Q: What stands out at this site on the target, a YhcH/YjgK/YiaL family protein from candidate-phyla bacteria?

A: A glutamine on a target strand, which hydrogen-bonds to the minibinder's backbone where its third helix begins. All structures and binding effects here are computed predictions, not measurements.

Q: The target sequence is MIIDNIQNISLYPNLGEKIVKALRFLTEGNISQMETGRHEIDNSDVFAIVSTYKTKSQEESLWEAHRQYIDIQAMIEGSERIGHAPIDTLNITQPYDPAKDITALRGSGDMFILKPGMFAIFYPTDAHMPGVCADGNQQVKKIVIKVRAA

The starting binder, our first incumbent, is DNLTEDEKEELYFPVLDKIFEENGKDFDKTEAAFVAYMKKRYGGALGIIYGREYFNEYQQEVKKAAQ

Predicted starting complex, target first:
């Protein structure tokens, strides 16, 4: 897992061409104007999902992991808490669904706050619990850039 | 078995419309009821995840249409 300010993207030139492309997309400044939905950046190899939703309590929130894509998450509006744990420290509750690229898990991990101006990178070995409320149940807008892992 | 976004909307938005109407157009009640519906189809955690995802898309379309 990597977490940093978007202004520090130049510190990560060696994460691979597709990740670098995704990080540069975050700095182009037009993400604040993007509509909800799917946006291709480099066909199916790099694409963005922009969504809005109401954050939930930690008790209502669920652990997930991906296999085909690396997640790069950044807040457009509002903040949320996100849980992180190495996937091998959690228990699988529902097996991998290849259609949705998702495994469901249960356990505990570390919580951090993702704020506007920050990004987080979750590799397939990084389980995460997104969408947890920071200051009550607030509406947020988030961009998730999916980068093909292989 | 893999549905496109349009195919998923064709399958689930009619269900969401019915639930929305039955719950007095209350988004929180609609989410809870639709998530319960999805849990029965997918068995627990994935049903919650998918249910919330599809509800969020539905809510955005309803809000967009109201503008």
């Amino acid at each position: 897992m990597i977490i940093d300010n978007i202004q520090n993207i130049s510190l990560y030139p060696n994460l691979g061409e597709k990740i670098v492309k995704a990080l540069r997309f975050l700095t182009e400044g037009n993400i604040s104007q993007m509509e909800t939905g799917r946006h291709e950046i480099d066909n199916s190899d790099v694409f963005a999902i922009v969504s809005t939703y109401k954050t939930k309590s930690q008790e209502e929130s669920l652990w997930e992991a991906h296999r085909q894509y690396i997640d790069i998450q950044a807040m457009i509006e509002g903040s949320e808490r996100i849980g992180h744990a190495p996937i091998d420290t959690l228990n699988i509750t529902q097996p991998y669904d290849p259609a949705k690229d998702i495994t469901a898990l249960r356990g505990s991990g570390d919580m951090f706050i993702l704020k506007p101006g920050m990004f987080a990178i979750f590799y397939p070995t990084d389980a995460h619990m997104p969408g947890v409320c920071a200051d009550g149940n607030q509406q947020v807008k988030k961009i998730v850039i999916k980068v093909r892992a292989a | 078995d893999n549905l496109t976004e349009d195919e998923k909307e064709e399958l689930y938005f009619p269900v969401l419309d019915k639930i929305f109407e039955e719950n007095g157009k209350d988004f929180d009640k609609t989410e809870a009821a639709f998530v319960a519906y999805m849990k029965k189809r997918y068995g627990g955690a994935l049903g919650i995840i998918y249910g919330r995802e599809y509800f969020n898309e539905y809510q955005q379309e309803v809000k967009k249409a109201a503008q």

Each step makes swaps in the incumbent. What is your verdict on p.Leu46Trp with p.Arg52Tyr: help, hindrance or neither?

A: A large predicted hindrance. Binder Leu46 lies against that glutamine, target Gln94, and against Ile102 and Ala104. Binder Arg52 hydrogen-bonds to the backbone of target Glu60. The variant has no reliable placement, perhaps because a bulky ring disturbs either spot.

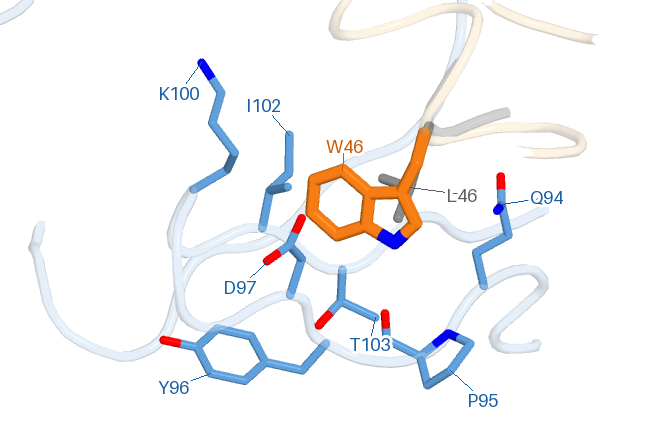
p.Leu46Trp overlaid on the incumbent's pose near target Gln94 and Ile102, with the old side chain gray, the new one orange and target residues blue. Only one of the repeated predictions is pictured each time, with dashes for its possible hydrogen bonds; the text goes by what most predictions agree on, which may be fewer bonds.

Q: Does p.Ile49Leu reduce affinity?

A: Yes, sharply, in the prediction. Binder Ile49 nestles against target Leu62 and Ile102, whereas the leucine version finds no convincing pose. Both are hydrophobic, and the contacts don't explain so large a drop.

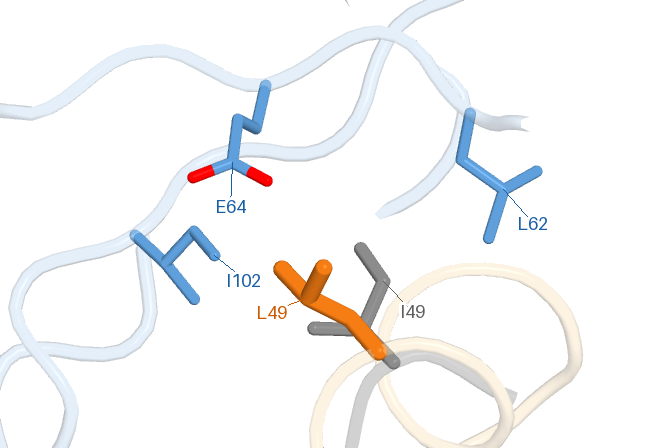
p.Ile49Leu beside target Leu62, Glu64 and Ile102.

Q: Should p.Ala45Thr, p.Gly47Thr, p.Tyr50Arg and p.Glu53His go into affinity maturation?

A: No; they seem to undermine predicted binding badly. Binder Tyr50 hydrogen-bonds to target Asp97, and binder Glu53 pairs with target Lys100. Losing that acid while adding an arginine near the lysine may be costly, though the threonines could also crowd target Gln94.

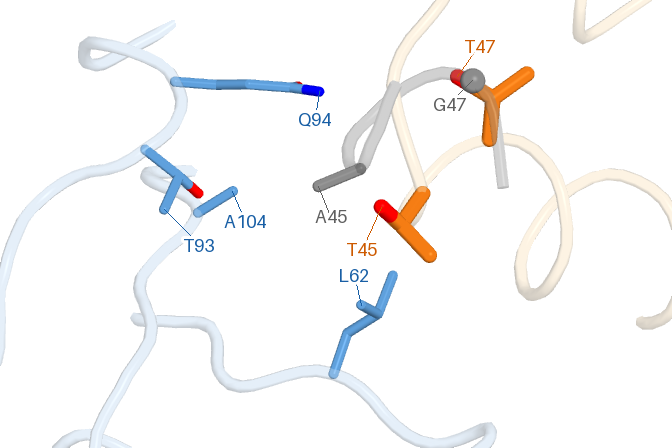
p.Ala45Thr and p.Gly47Thr near target Leu62 and Gln94.

Q: Consider p.Ile48Val with p.Lys64Arg. Do they raise, lower or preserve binding?

A: They lower predicted binding greatly, leaving the pose uncertain. Binder Ile48 rests on target Leu62, while binder Lys64 only grazes target Glu35. Valine may cover the leucine less well, but the swaps aren't separated.

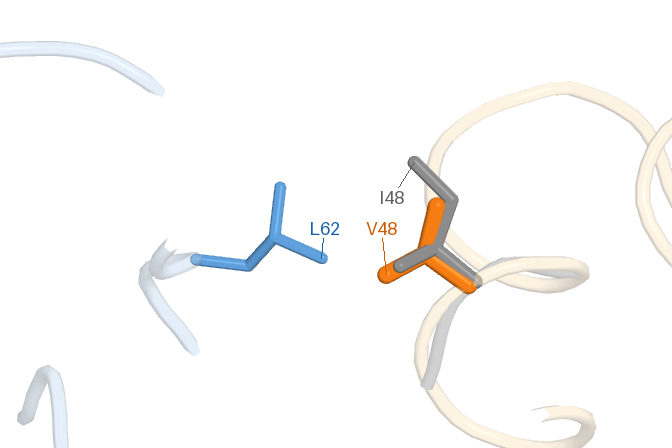
p.Ile48Val overlaid on the incumbent's pose at target Leu62.

Q: Your verdict on p.Leu46Phe alone?

A: A large predicted hindrance. Phenylalanine keeps the hydrophobic character that seems suited to target Ile102 and Ala104, yet no dependable pose emerges. The contacts don't say why.

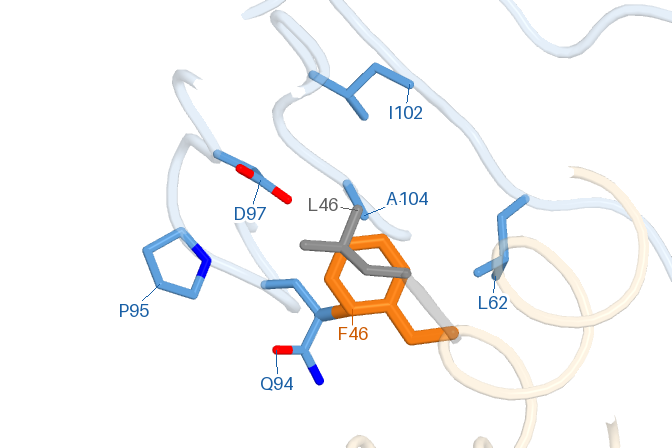
p.Leu46Phe among target Gln94, Ile102 and Ala104.

Q: Does p.Ala45Gln with p.Leu46Phe reduce affinity?

A: Yes, predicted affinity falls steeply. Binder Ala45 bonds to target Gln94 through its backbone, which needs no longer side chain. Adding glutamine leaves the phenylalanine variant still without a settled placement.

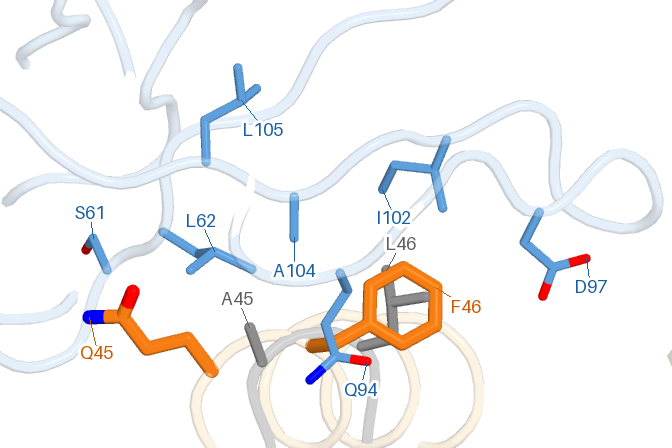
p.Ala45Gln and p.Leu46Phe near target Leu62, Gln94 and Ile102.

Q: Should p.Ile48Lys go forward?

A: No; it seems to undermine modelled binding severely. It puts a charge where isoleucine covers target Leu62, and the pose becomes unreliable. That patch probably wants a nonpolar partner.

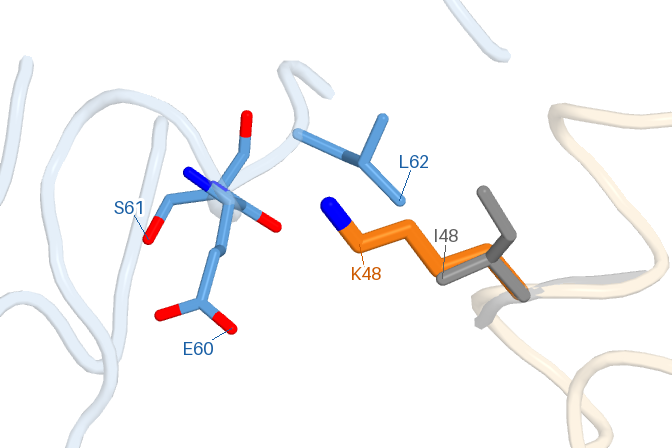
p.Ile48Lys overlaid on the incumbent's pose near target Glu60, Ser61 and Leu62.

Q: Consider p.Glu31Trp, p.Gly43His, p.Glu53Gln and p.Asn56Ile. What happens to binding?

A: Together they lower it greatly in the prediction. Binder Glu31 and Glu53 form salt bridges with target Lys56 and Lys100, and neither replacement is charged. That is a plausible cause, although binder Gly43 at target Gln94 and binder Asn56 at target Tyr53 change too.

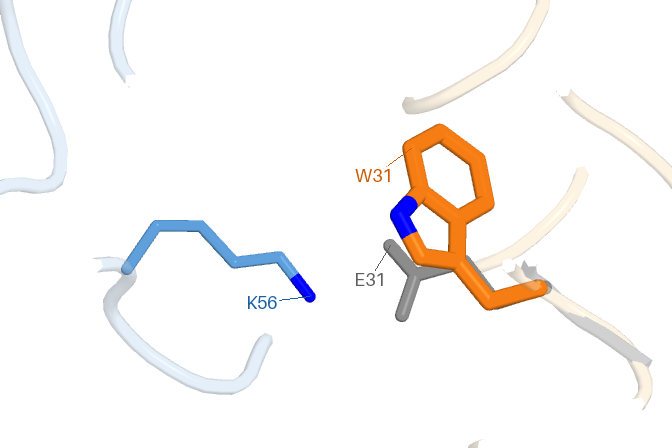
p.Glu31Trp overlaid on the incumbent's pose beside target Lys56.

Q: Help, hindrance or neither: p.Pro14Ala with p.Leu46Phe?

A: A predicted help, and this becomes the incumbent. Binder Phe46 keeps the leucine's contacts and also reaches target Asp97 and Thr103. Binder Lys8 no longer sits near the like charge of target Lys100, while binder Gly43 loses its bond to target Gln94.

Since p.Leu46Phe alone fares badly, p.Pro14Ala makes the difference in this pair. Position 14 has no steady target contact. Removing proline from the first helix may steady the fold or make it better able to present the ring.

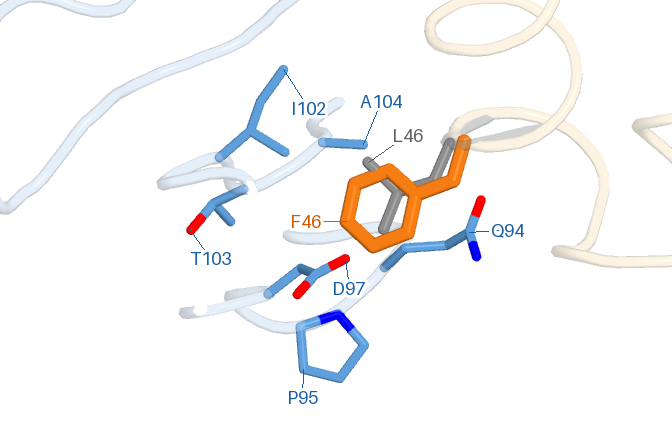
p.Leu46Phe with target Gln94, Asp97, Ile102, Thr103 and Ala104.

Q: Do p.Asp28Tyr, p.Glu31Leu, p.Phe46Tyr and p.Ile48Tyr reduce affinity?

A: Yes, heavily, as modelled, and no trustworthy pose remains. The acids that pair with target Lys54 and Lys56 disappear, position 46 gains a hydroxyl, and a large ring replaces the isoleucine on target Leu62. Any of these could matter.

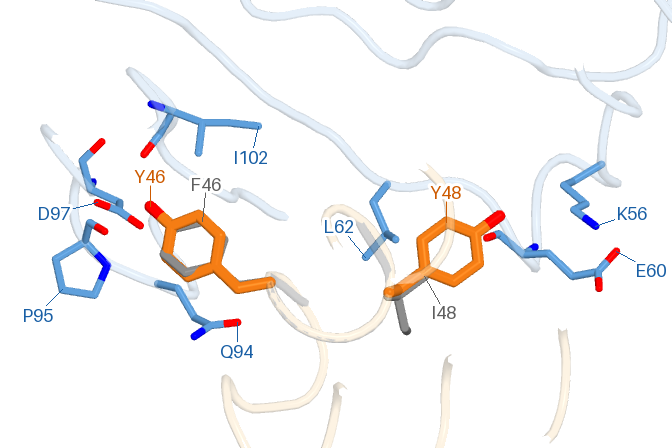
p.Phe46Tyr and p.Ile48Tyr overlaid on the incumbent's pose near target Leu62, Gln94 and Ile102.

Q: Should p.Lys63Gln go into affinity maturation?

A: Yes; it seems to boost predicted binding, and it joins the incumbent. Binder Lys63 just brushes target Gln139, and the glutamine has no lasting contact. Shedding a positive charge might suit a lysine-bearing site, but no new contact explains the gain.

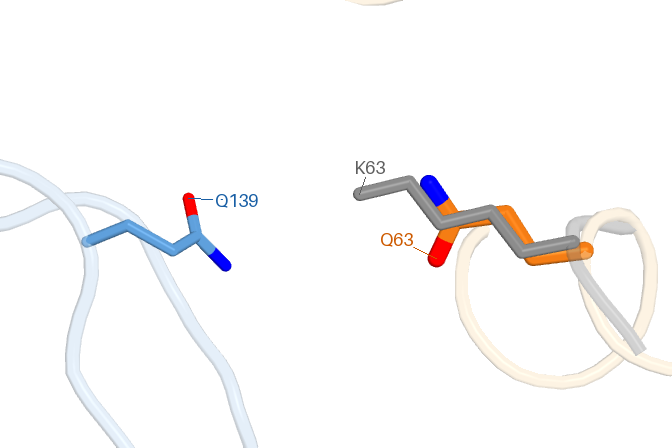
p.Lys63Gln near target Gln139.

Q: Consider p.Phe46Ile with p.Tyr54Asp. Is binding raised, lowered or preserved?

A: Lowered greatly, by prediction, with no clear pose. Isoleucine may not match the ring's spread from target Gln94 to Ala104. Binder Tyr54 hydrogen-bonds to target Lys100, and aspartate, despite its complementary charge, may be too short to substitute.

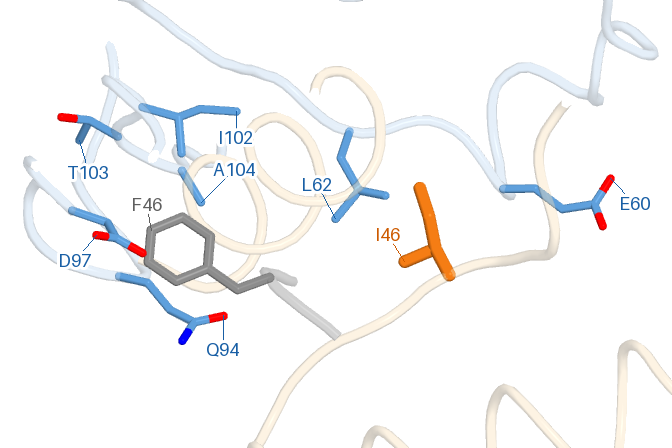
p.Phe46Ile overlaid on the incumbent's pose among target Gln94, Asp97, Ile102 and Ala104.

Q: Your verdict on p.Phe27Tyr, p.Gly43Lys, p.Ile49Leu and p.Gln60Asn?

A: A predicted help, and all four enter the incumbent. Binder Asn60 keeps the glutamine's hydrogen bonds to target Thr52 and its contact with Thr36. Binder Leu49 holds target Leu62 but lets go of Ile102. Binder Lys43 only skims target Gln94, and binder Tyr27 has no steady target contact.

Elsewhere, binder Tyr42 and Ala45 release target Gln94, and Ala45 now meets target Leu62. Binder Tyr54 leans on target Lys100, and binder Lys64 bonds to the backbone of target Thr36. This suggests a small shift in seating that no single swap can claim. The cost of p.Ile49Leu evidently depends on its background.

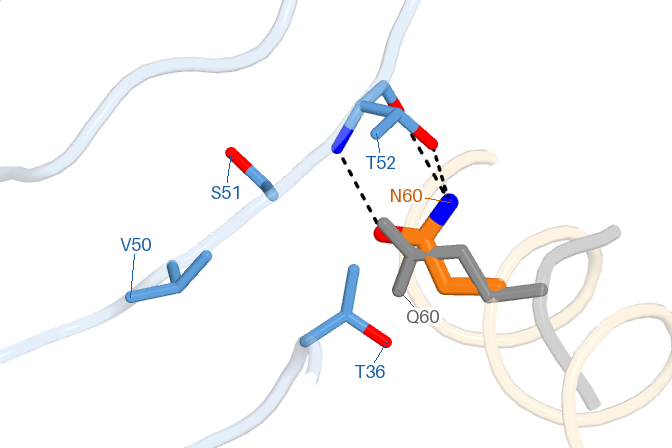
p.Gln60Asn beside target Thr36, Val50, Ser51 and Thr52.

Q: Do p.Phe46Leu, p.Leu49Ile, p.Arg52Trp and p.Asn60Asp reduce affinity?

A: Yes, the computed loss is large and the pose doubtful. Two swaps restore starting residues. Tryptophan removes a like charge near target Lys56, but also the arginine that bonds to the backbone of target Glu60. Aspartate lacks the amide donor that binder Asn60 can offer target Thr52. The blame can't be divided.

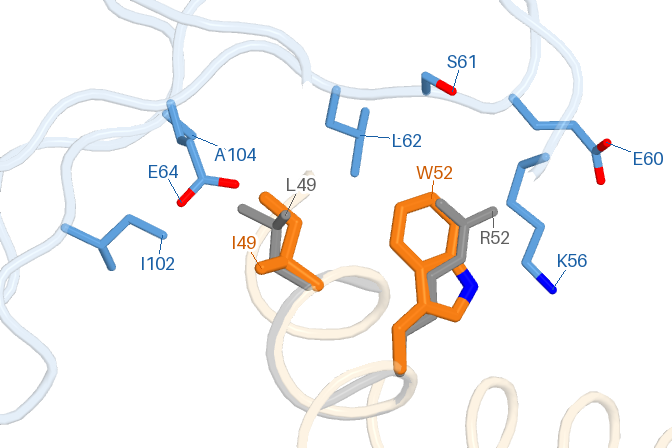
p.Arg52Trp and p.Leu49Ile overlaid on the incumbent's pose near target Lys56, Glu60 and Leu62.

Q: Should p.Lys18Glu with p.Glu57Ile go forward?

A: Optional; predicted binding seems about the same, so the incumbent stays. Neither position touches the target steadily before or after, which probably explains why even a charge reversal is tolerated.

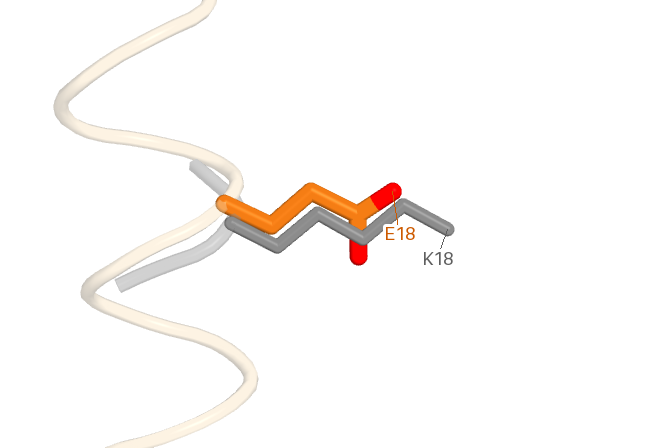
p.Lys18Glu, with no target residue close enough to draw.

Q: Consider p.Asp6Glu with p.Ala36Lys. Do they raise, lower or preserve binding?

A: They roughly preserve predicted binding and aren't kept. These positions, on the binder's first and second helices, have no steady target contact with either side chain.

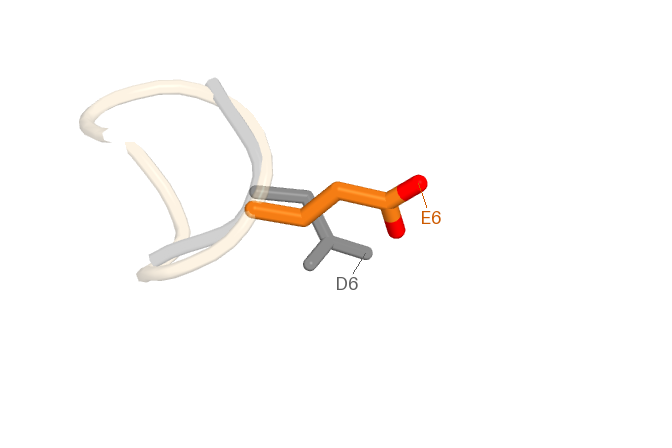
p.Asp6Glu, with no target residue near enough to show.

Q: Which design is best overall?

A: The incumbent, carrying p.Pro14Ala, p.Phe27Tyr, p.Gly43Lys, p.Leu46Phe, p.Ile49Leu, p.Gln60Asn and p.Lys63Gln. It is predicted to bind far better than the start, with a confidently modelled interface.

Its sequence is DNLTEDEKEELYFAVLDKIFEENGKDYDKTEAAFVAYMKKRYKGAFGILYGREYFNEYQNEVQKAAQ

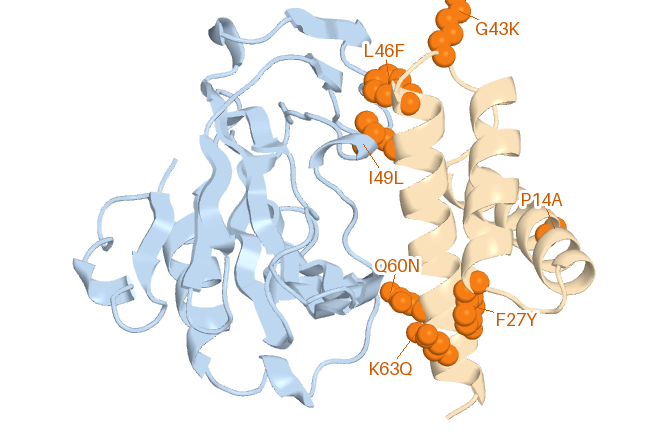
The whole final complex, target pale blue and binder pale orange, with side chains that differ from the start as orange spheres.

Q: What does this target want from a binder?

A: The predictions favor a nonpolar center on the binder's third helix. Phe46, accompanied by Ala14 in the first helix, covers target Gln94, Asp97, Ile102 and Ala104. The aliphatic side chains of binder Ala45, Ile48 and Leu49 gather on target Leu62.

Around that center, they favor acids facing the target's lysines: binder Asp28 for Lys54, Glu31 for Lys56, and Glu5 and Glu53 for Lys100. Binder Tyr50 and Tyr54 supply rings and hydrogen bonds at target Asp97 and Lys100. Binder Arg52 and Lys64 bond to the target's backbone, an amide at binder position 60 meets target Thr52, and position 63 does better as glutamine than lysine.

The clearest thing to avoid is lysine in place of binder Ile48. Removing the acids or putting aromatics at position 52 also looks risky, though only from combined swaps. Even conservative changes at positions 46 and 49 need judging together with the rest of the binder.